The binder covers a largely hydrophobic surface on ribosomal silencing factor RsfS from Spirochaetota, where tryptophans, leucines and other nonpolar side chains from loops, strands and helices lie among a few polar ones.

Target sequence: MGGTVLDSKAFAYQSAEILAQHKALNVLVMDVHEIAGWADYFVLATSTSSTHMRGLQKHIEEFLDSEKIDLLNRPEVTDDQCWLLMDAQDVIINIMSAEAREFYDLESLWFNAPRFAVTFRGNGI

Starting nanobody: EVQLVESGGGVVQPGGSLRLSCVASRITYRIVLIAWYRQTPGNQRDWLATIHAPGFTQYADSVKGRFTVSRDNAKNTVYLQMNSLRPEDTALYYCRDEGYRYWGQGTLVTVSS

The predicted pose of the binder on its target:
């Protein structure tokens, strides 16, 4: 069954491109659909400040609105604002400080997942 | 090497409750992402719930509202609170660290009608 909206792969990559367009560092898409059993993709991006993190969140939320996608849960953020998680159905978007990204090391957690770095492509749609 | 051990299973009547525990073998092990699964004979393991290091949680539709996952960092333990149990919840229950992805022995839950 195909969706009438972006499938999870297309959504993951478009979200990653938006993050890269807005200067998130080290944007990465990890394909976990054969591994996790409960999610298809993890998107990782590094923010450089709490203000930058909120800006990235806003851009993703604008994309969700344009695609008429509702989040399953409200975005969650740690008390120290070093990790923001957006559960966009089968795609889990993670915006993290560099320190949190190294500390929690989701990349090593999913070491067997195919992964693809994403750079800005010049169009967000 | 880290090993997770499930416990707390048992026999319970329909409508009852159980709390399962998932304990890491080393106190210094940092739990980043733990998922609960269950399995009936002849079937694949079904995902139930996930908890991330800072406490973020996700649930399968089949258990949302009845099951709650939580963690106690001081005890290096993750819990699955199961309420309003039904006969179809009878299964072998597993916790798994999604980074290491091995299966322990599991803990058996039997809901007898």

Numbering runs sequentially along each chain, not by an antibody scheme, and residues are the binder's unless marked as the target's. All structures and outcomes here are computed predictions, untested in the laboratory.

At the start, L33, W47, T50, Q58 and E98 gather around target W38, while F56 lies across target E76, V77, T78, W83 and L85. Each round changes the parent, meaning the best design so far, and is compared with it.

## Round 1

Is predicted binding preserved, improved or reduced following A53->I and E98->G?

Result: Reduced. In the parent, A53 touches target Y104, while E98 hydrogen-bonds to target W38 and rests on target W110. Glycine cannot make that side-chain bond, but the variant has no reliable pose, so its contacts are unknown.

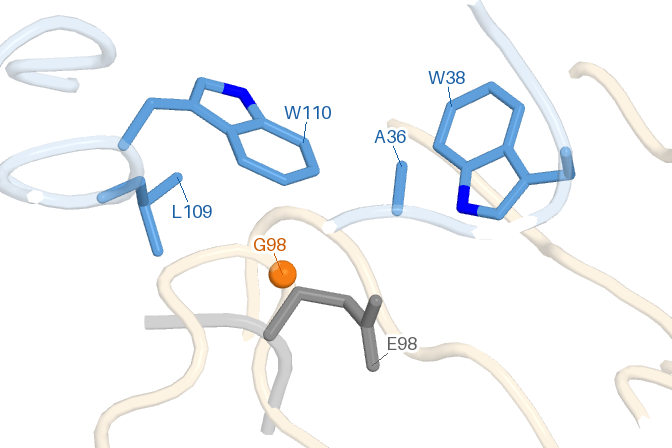
E98->G near target W38 and W110, with the old side chain gray, the new orange and target residues blue. Throughout, dashed lines are the polar contacts of just the one model drawn; the text goes by what most predictions agree on, which may be fewer bonds.

## Round 2

Will A53->I and G99->E let the binder engage the target more strongly?

Result: No, less strongly, as modelled. G99 in CDR3 only grazes target L109 and F111. Both changes add bulk, but without a dependable pose neither can be blamed.

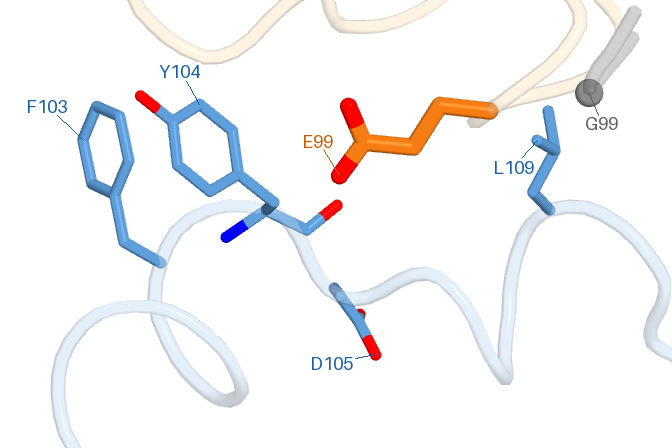
G99->E with target F103, Y104, D105 and L109.

## Round 3

Should V32->A with T50->S be considered a gain-of-binding variant?

Result: No, it loses predicted binding. V32 sits against target L109, and T50 against target W38. Trimming both may cost nonpolar contact, though the new arrangement is uncertain.

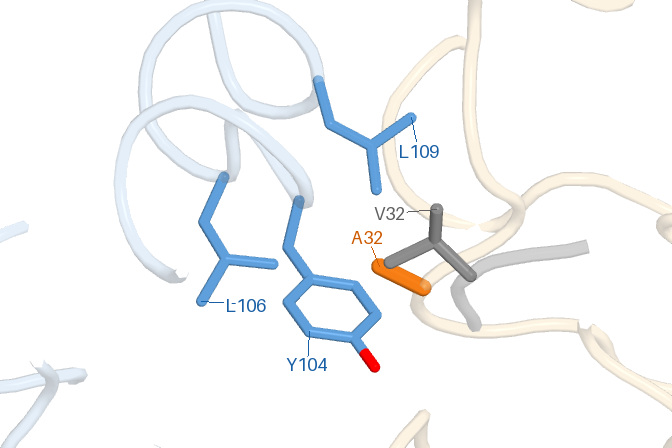
V32->A near target Y104, L106 and L109.

## Round 4

Do T50->A and G99->L preserve, improve or reduce predicted binding?

Result: They reduce it. Alanine offers target W38 less surface, and leucine may crowd CDR3. Both explanations are tentative, because the variant cannot be placed reliably.

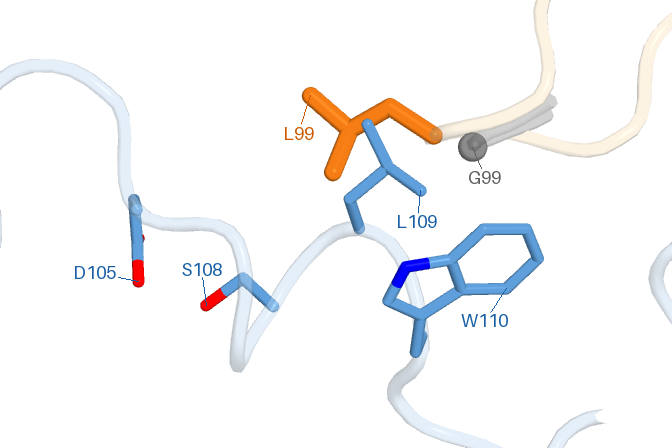
G99->L laid onto the parent's pose, near target L109 and W110.

## Round 5

Will T50->D and P54->F strengthen the modelled grip?

Result: No, they weaken it. Aspartate could bring an unwelcome charge beside target W38, and phenylalanine may not fit where proline meets target T78 and W83. No trustworthy pose confirms either idea.

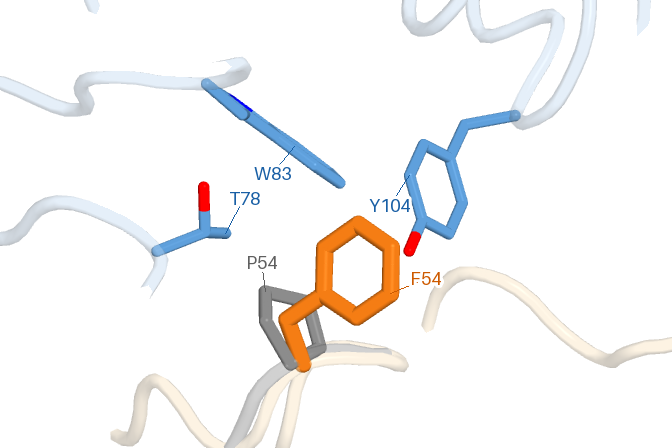
P54->F laid onto the parent's pose, near target T78 and W83.

## Round 6

Does T50->Y with H52->Y count as a gain in binding?

Result: No, predicted binding is about neutral, and the parent stays. Y50 keeps target W38 and adds a hydrogen bond to target D87. Y52 extends its reach from target L85 to target F42 and W83. However, Q58 trades target W38 and D87 for target L72, and E98 loses its bond to target W38. Gains and losses plausibly cancel.

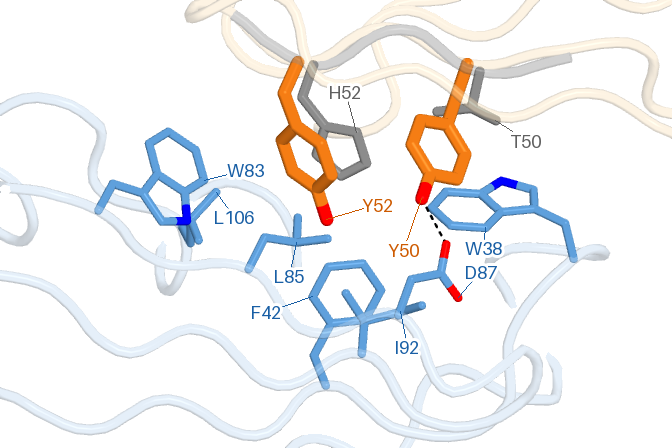
T50->Y and H52->Y among target W38, F42, W83, L85 and D87.

## Round 7

Is computed binding preserved, improved or reduced after T50->I and E98->H?

Result: Reduced. Both original residues contact target W38, so the pair may disturb its surroundings. Where the replacements settle is unclear.

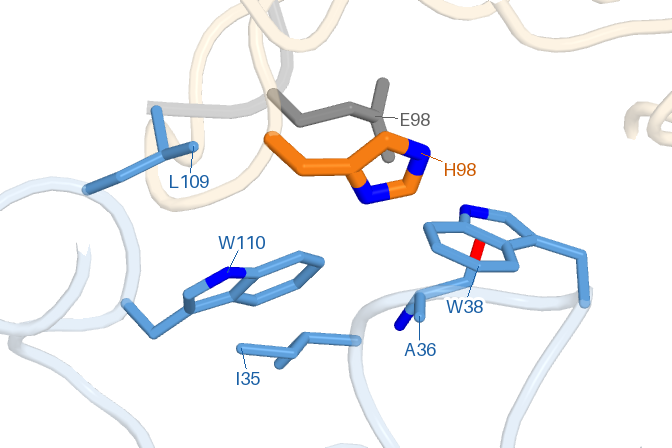
E98->H near target W38 and W110.

## Round 8

Will V32->K and G99->S make the binder hold more tightly?

Result: No, a looser hold is predicted. Both positions border target L109, a nonpolar neighbor that may suit lysine poorly. The variant's placement is too doubtful to tell.

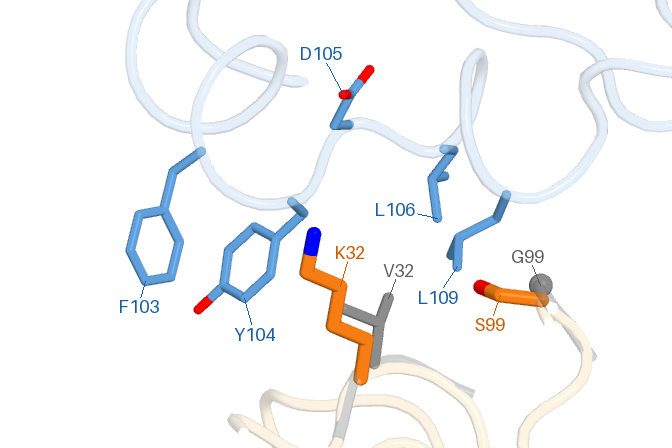
V32->K and G99->S with target Y104, L106 and L109.

## Round 9

Is V32->Q with T57->V a gain-of-binding variant?

Result: No, it is expected to lose binding. Glutamine brings a polar group where valine meets target L109, while T57 only brushes target E76. With no firm pose, the cause remains open.

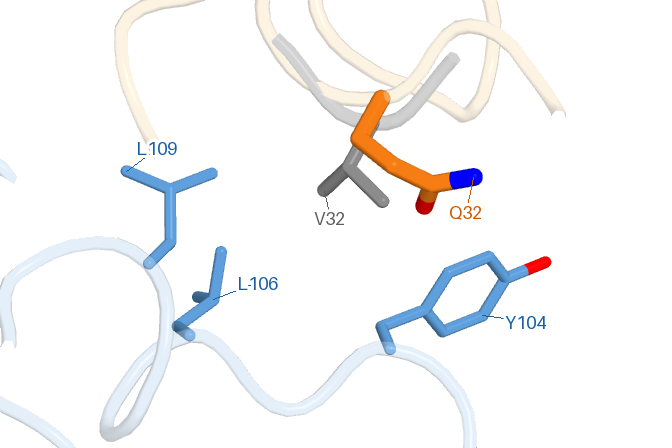
V32->Q laid onto the parent's pose, near target L106 and L109.

## Round 10

How does predicted binding fare following T50->M and A53->I?

Result: It is reduced. Two small CDR2 residues, facing target W38 and Y104 respectively, grow together. Crowding is possible, but the new contacts are unresolved.

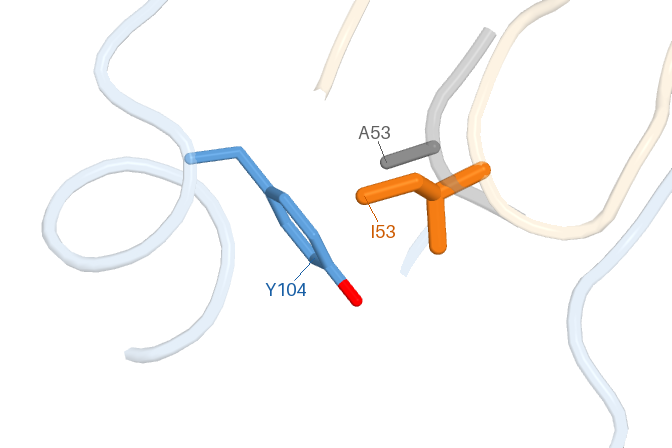
A53->I laid onto the parent's pose, beside target Y104.

## Round 11

Will R30->H and R96->K let the binder engage more strongly?

Result: No, about as strongly in the prediction, so neither is kept. Histidine rests on target F103 as arginine does, and lysine likewise only skims target I35. H52 picks up target F42 without evident benefit.

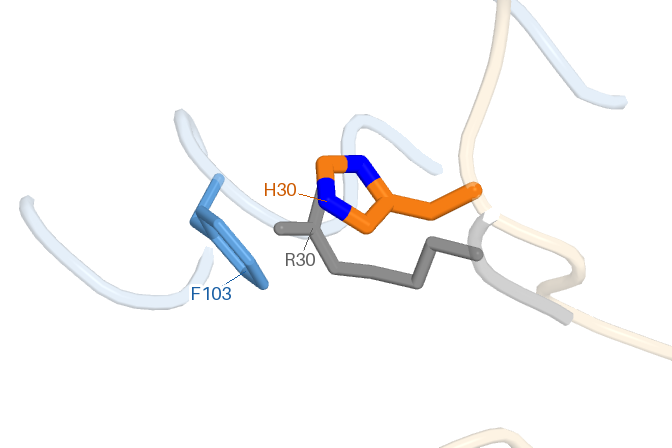
R30->H beside target F103.

## Round 12

Should R30->Y with T57->R be called a gain in binding?

Result: No, modelled binding falls. R30 lies on target F103, and T57 near target E76. Aromatic stacking and a salt bridge are conceivable, but no credible pose supports either.

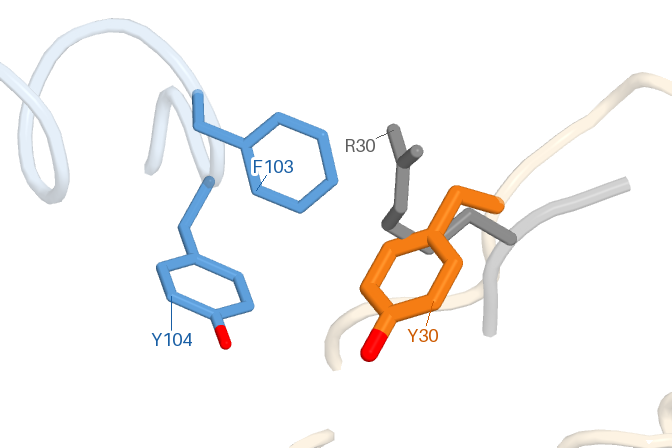
R30->Y near target F103 and Y104.

## Round 13

Is expected binding preserved, improved or reduced by G99->V and R101->G?

Result: Reduced. Glycine removes the side chain touching target I35, while valine restricts the backbone near target L109 and F111. CDR3 may change shape, though the bound structure is uncertain.

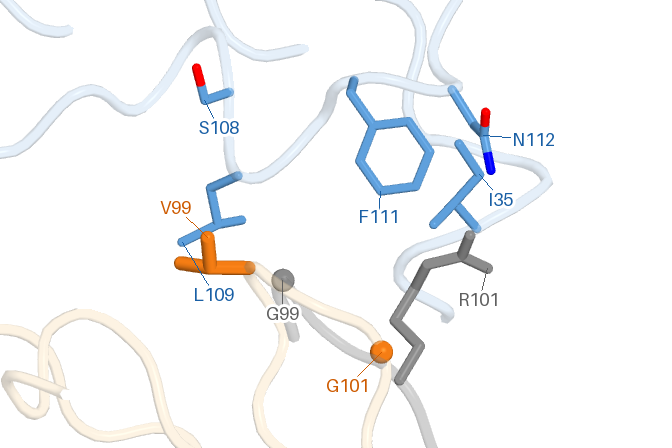
G99->V and R101->G laid onto the parent's pose, near target I35, L109 and F111.

## Round 14

Will T50->V and R96->A strengthen predicted engagement?

Result: No, they weaken it. Valine removes a hydroxyl beside target W38, and alanine removes a charge near target I35 and A36. These modest contacts do not explain the loss, and no reliable pose emerges.

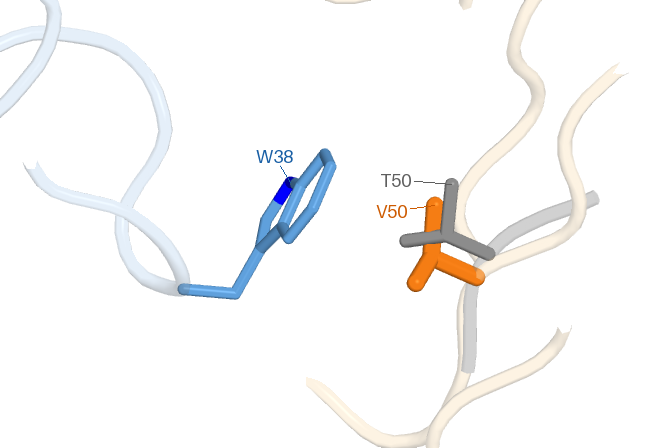
T50->V beside target W38.

## Round 15

Do R30->W and P54->W make a gain-of-binding variant?

Result: No, computed binding drops. Tryptophans may be too large where R30 meets target F103 and P54 meets target T78 and W83, but their placement is unsettled.

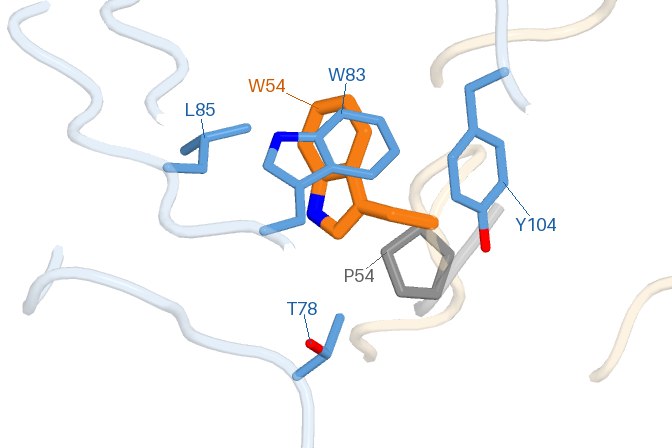
P54->W near target T78, W83 and L85.

## Round 16

Is predicted binding preserved, improved or reduced following E98->G and G99->E?

Result: Improved, and this becomes the parent. Position 98 gives up its hydrogen bond to target W38. In exchange, E99 lies against target I35, W110, F111 and N112, hydrogen-bonding to the backbone of the last two and to the side chain of target N112. This apparently outweighs contacts lost by V32, L33 and R101.

Each change fares worse alongside A53->I in rounds 1 and 2. Glycine may free the loop to position its neighboring glutamate, but neither is tested alone.

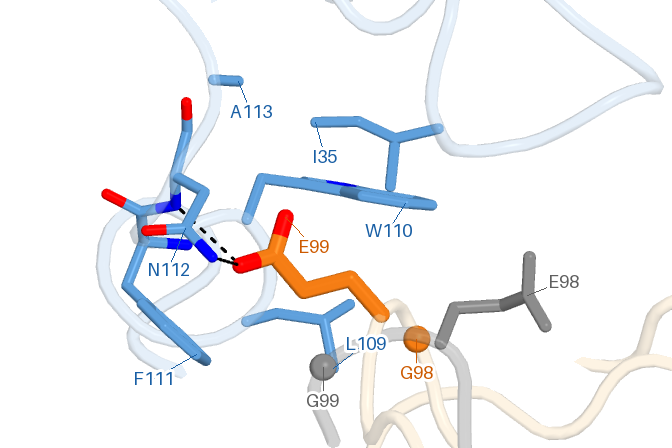
E98->G and G99->E near target W110, F111 and N112, with the old binder laid onto the new pose.

## Round 17

Will Y29->R and F56->T let the binder engage the target more strongly?

Result: Yes, far more strongly by prediction, and both carry forward. Y29 has no steady contact, and R29 merely grazes target S108 and L109. Position 56 leaves target E76, V77, T78 and W83, keeps target L85, and gains target N73 and D87, polar neighbors that may suit threonine.

Elsewhere, V32 gains target W83 and L106, and R30 gains target Y104 as A53 loses it. The smaller residue may let the interface resettle, though the credit belongs to the pair.

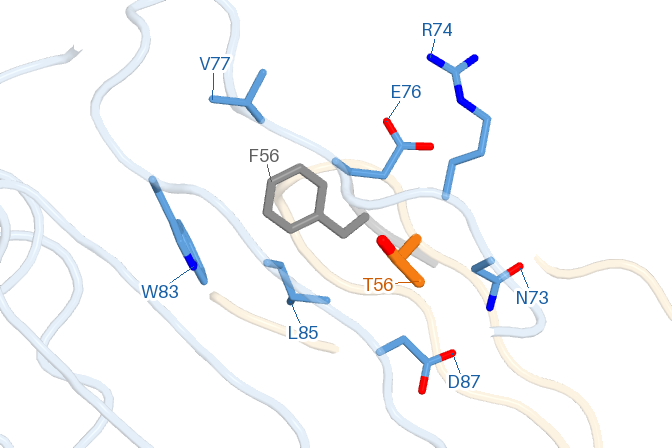
F56->T among target N73, E76, W83, L85 and D87.

## Round 18

Should L33->V with Q58->L be considered a gain-of-binding variant?

Result: No, predicted binding falls sharply, and the parent stays. The shorter V33 keeps target W38 but no longer reaches target F42 or L109. L58 touches target W38 and L72 but cannot make glutamine's hydrogen bond to target D87. Either loss, or both, could be responsible.

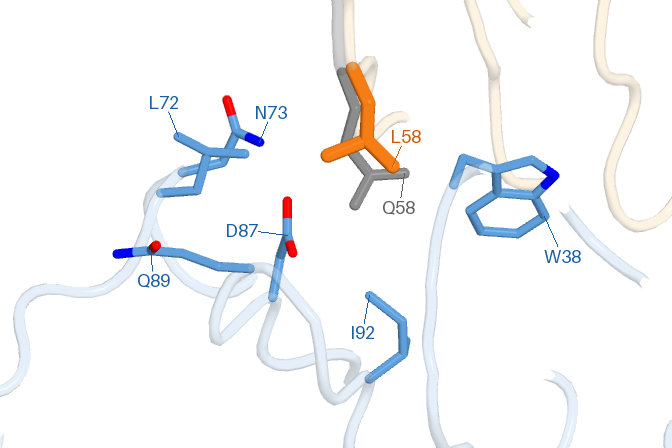
Q58->L near target W38, L72 and D87.

## Round 19

Is modelled binding preserved, improved or reduced following V32->P and A53->I?

Result: Improved, and both are kept. Proline retains valine's contacts with target W83, Y104, L106 and L109, and may stiffen CDR1. Isoleucine keeps alanine's contact with target W83 and also reaches the ring of target Y104. Since A53->I accompanies losses in earlier rounds, its value may depend on its partner or the parent.

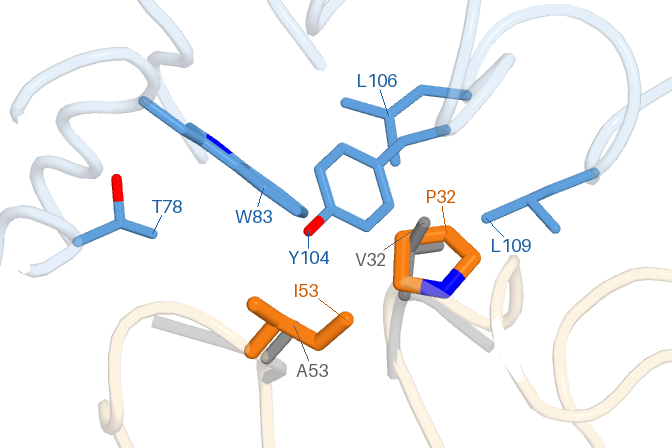
V32->P and A53->I among target W83, Y104, L106 and L109.

## What this target wants

The best design overall: EVQLVESGGGVVQPGGSLRLSCVASRITRRIPLIAWYRQTPGNQRDWLATIHIPGTTQYADSVKGRFTVSRDNAKNTVYLQMNSLRPEDTALYYCRDGEYRYWGQGTLVTVSS

It carries Y29->R, V32->P, A53->I, F56->T, E98->G and G99->E. Its interface is confidently modelled, and its predicted binding is far better than the starting design's.

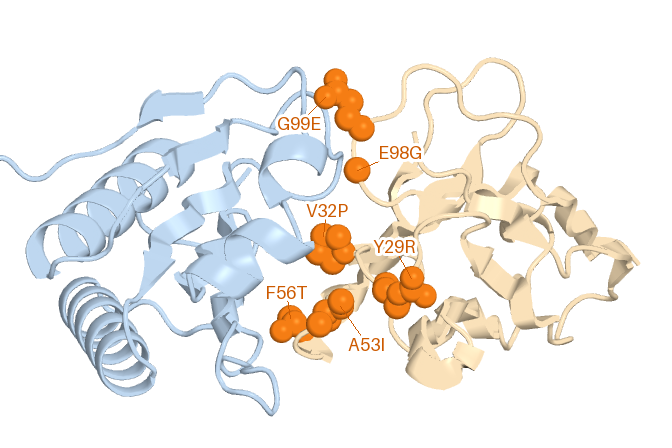
The final complex, with the target pale blue, the binder pale orange and side chains that differ from the start as orange spheres.

The predictions favor a snug, mostly nonpolar center. L33, A35, W47, T50 and H52 surround target W38, to which framework Y37 hydrogen-bonds. P32 and I53 cover target W83 and Y104, with compact P54 alongside. Position 30 can meet target F103 with arginine or histidine.

Around that center, they favor well-placed polar groups: small T56 near target N73, Q58 hydrogen-bonded to target D87, and E99, preceded by glycine, bonded to target F111 and N112.

They disfavor shortening L33 while making position 58 nonpolar, as well as variants with large aromatics at 54 or with alanine, lysine or glutamine at 32. No variant replacing T50 comes out ahead. Because every change is tested with a partner, these preferences apply most safely to combinations.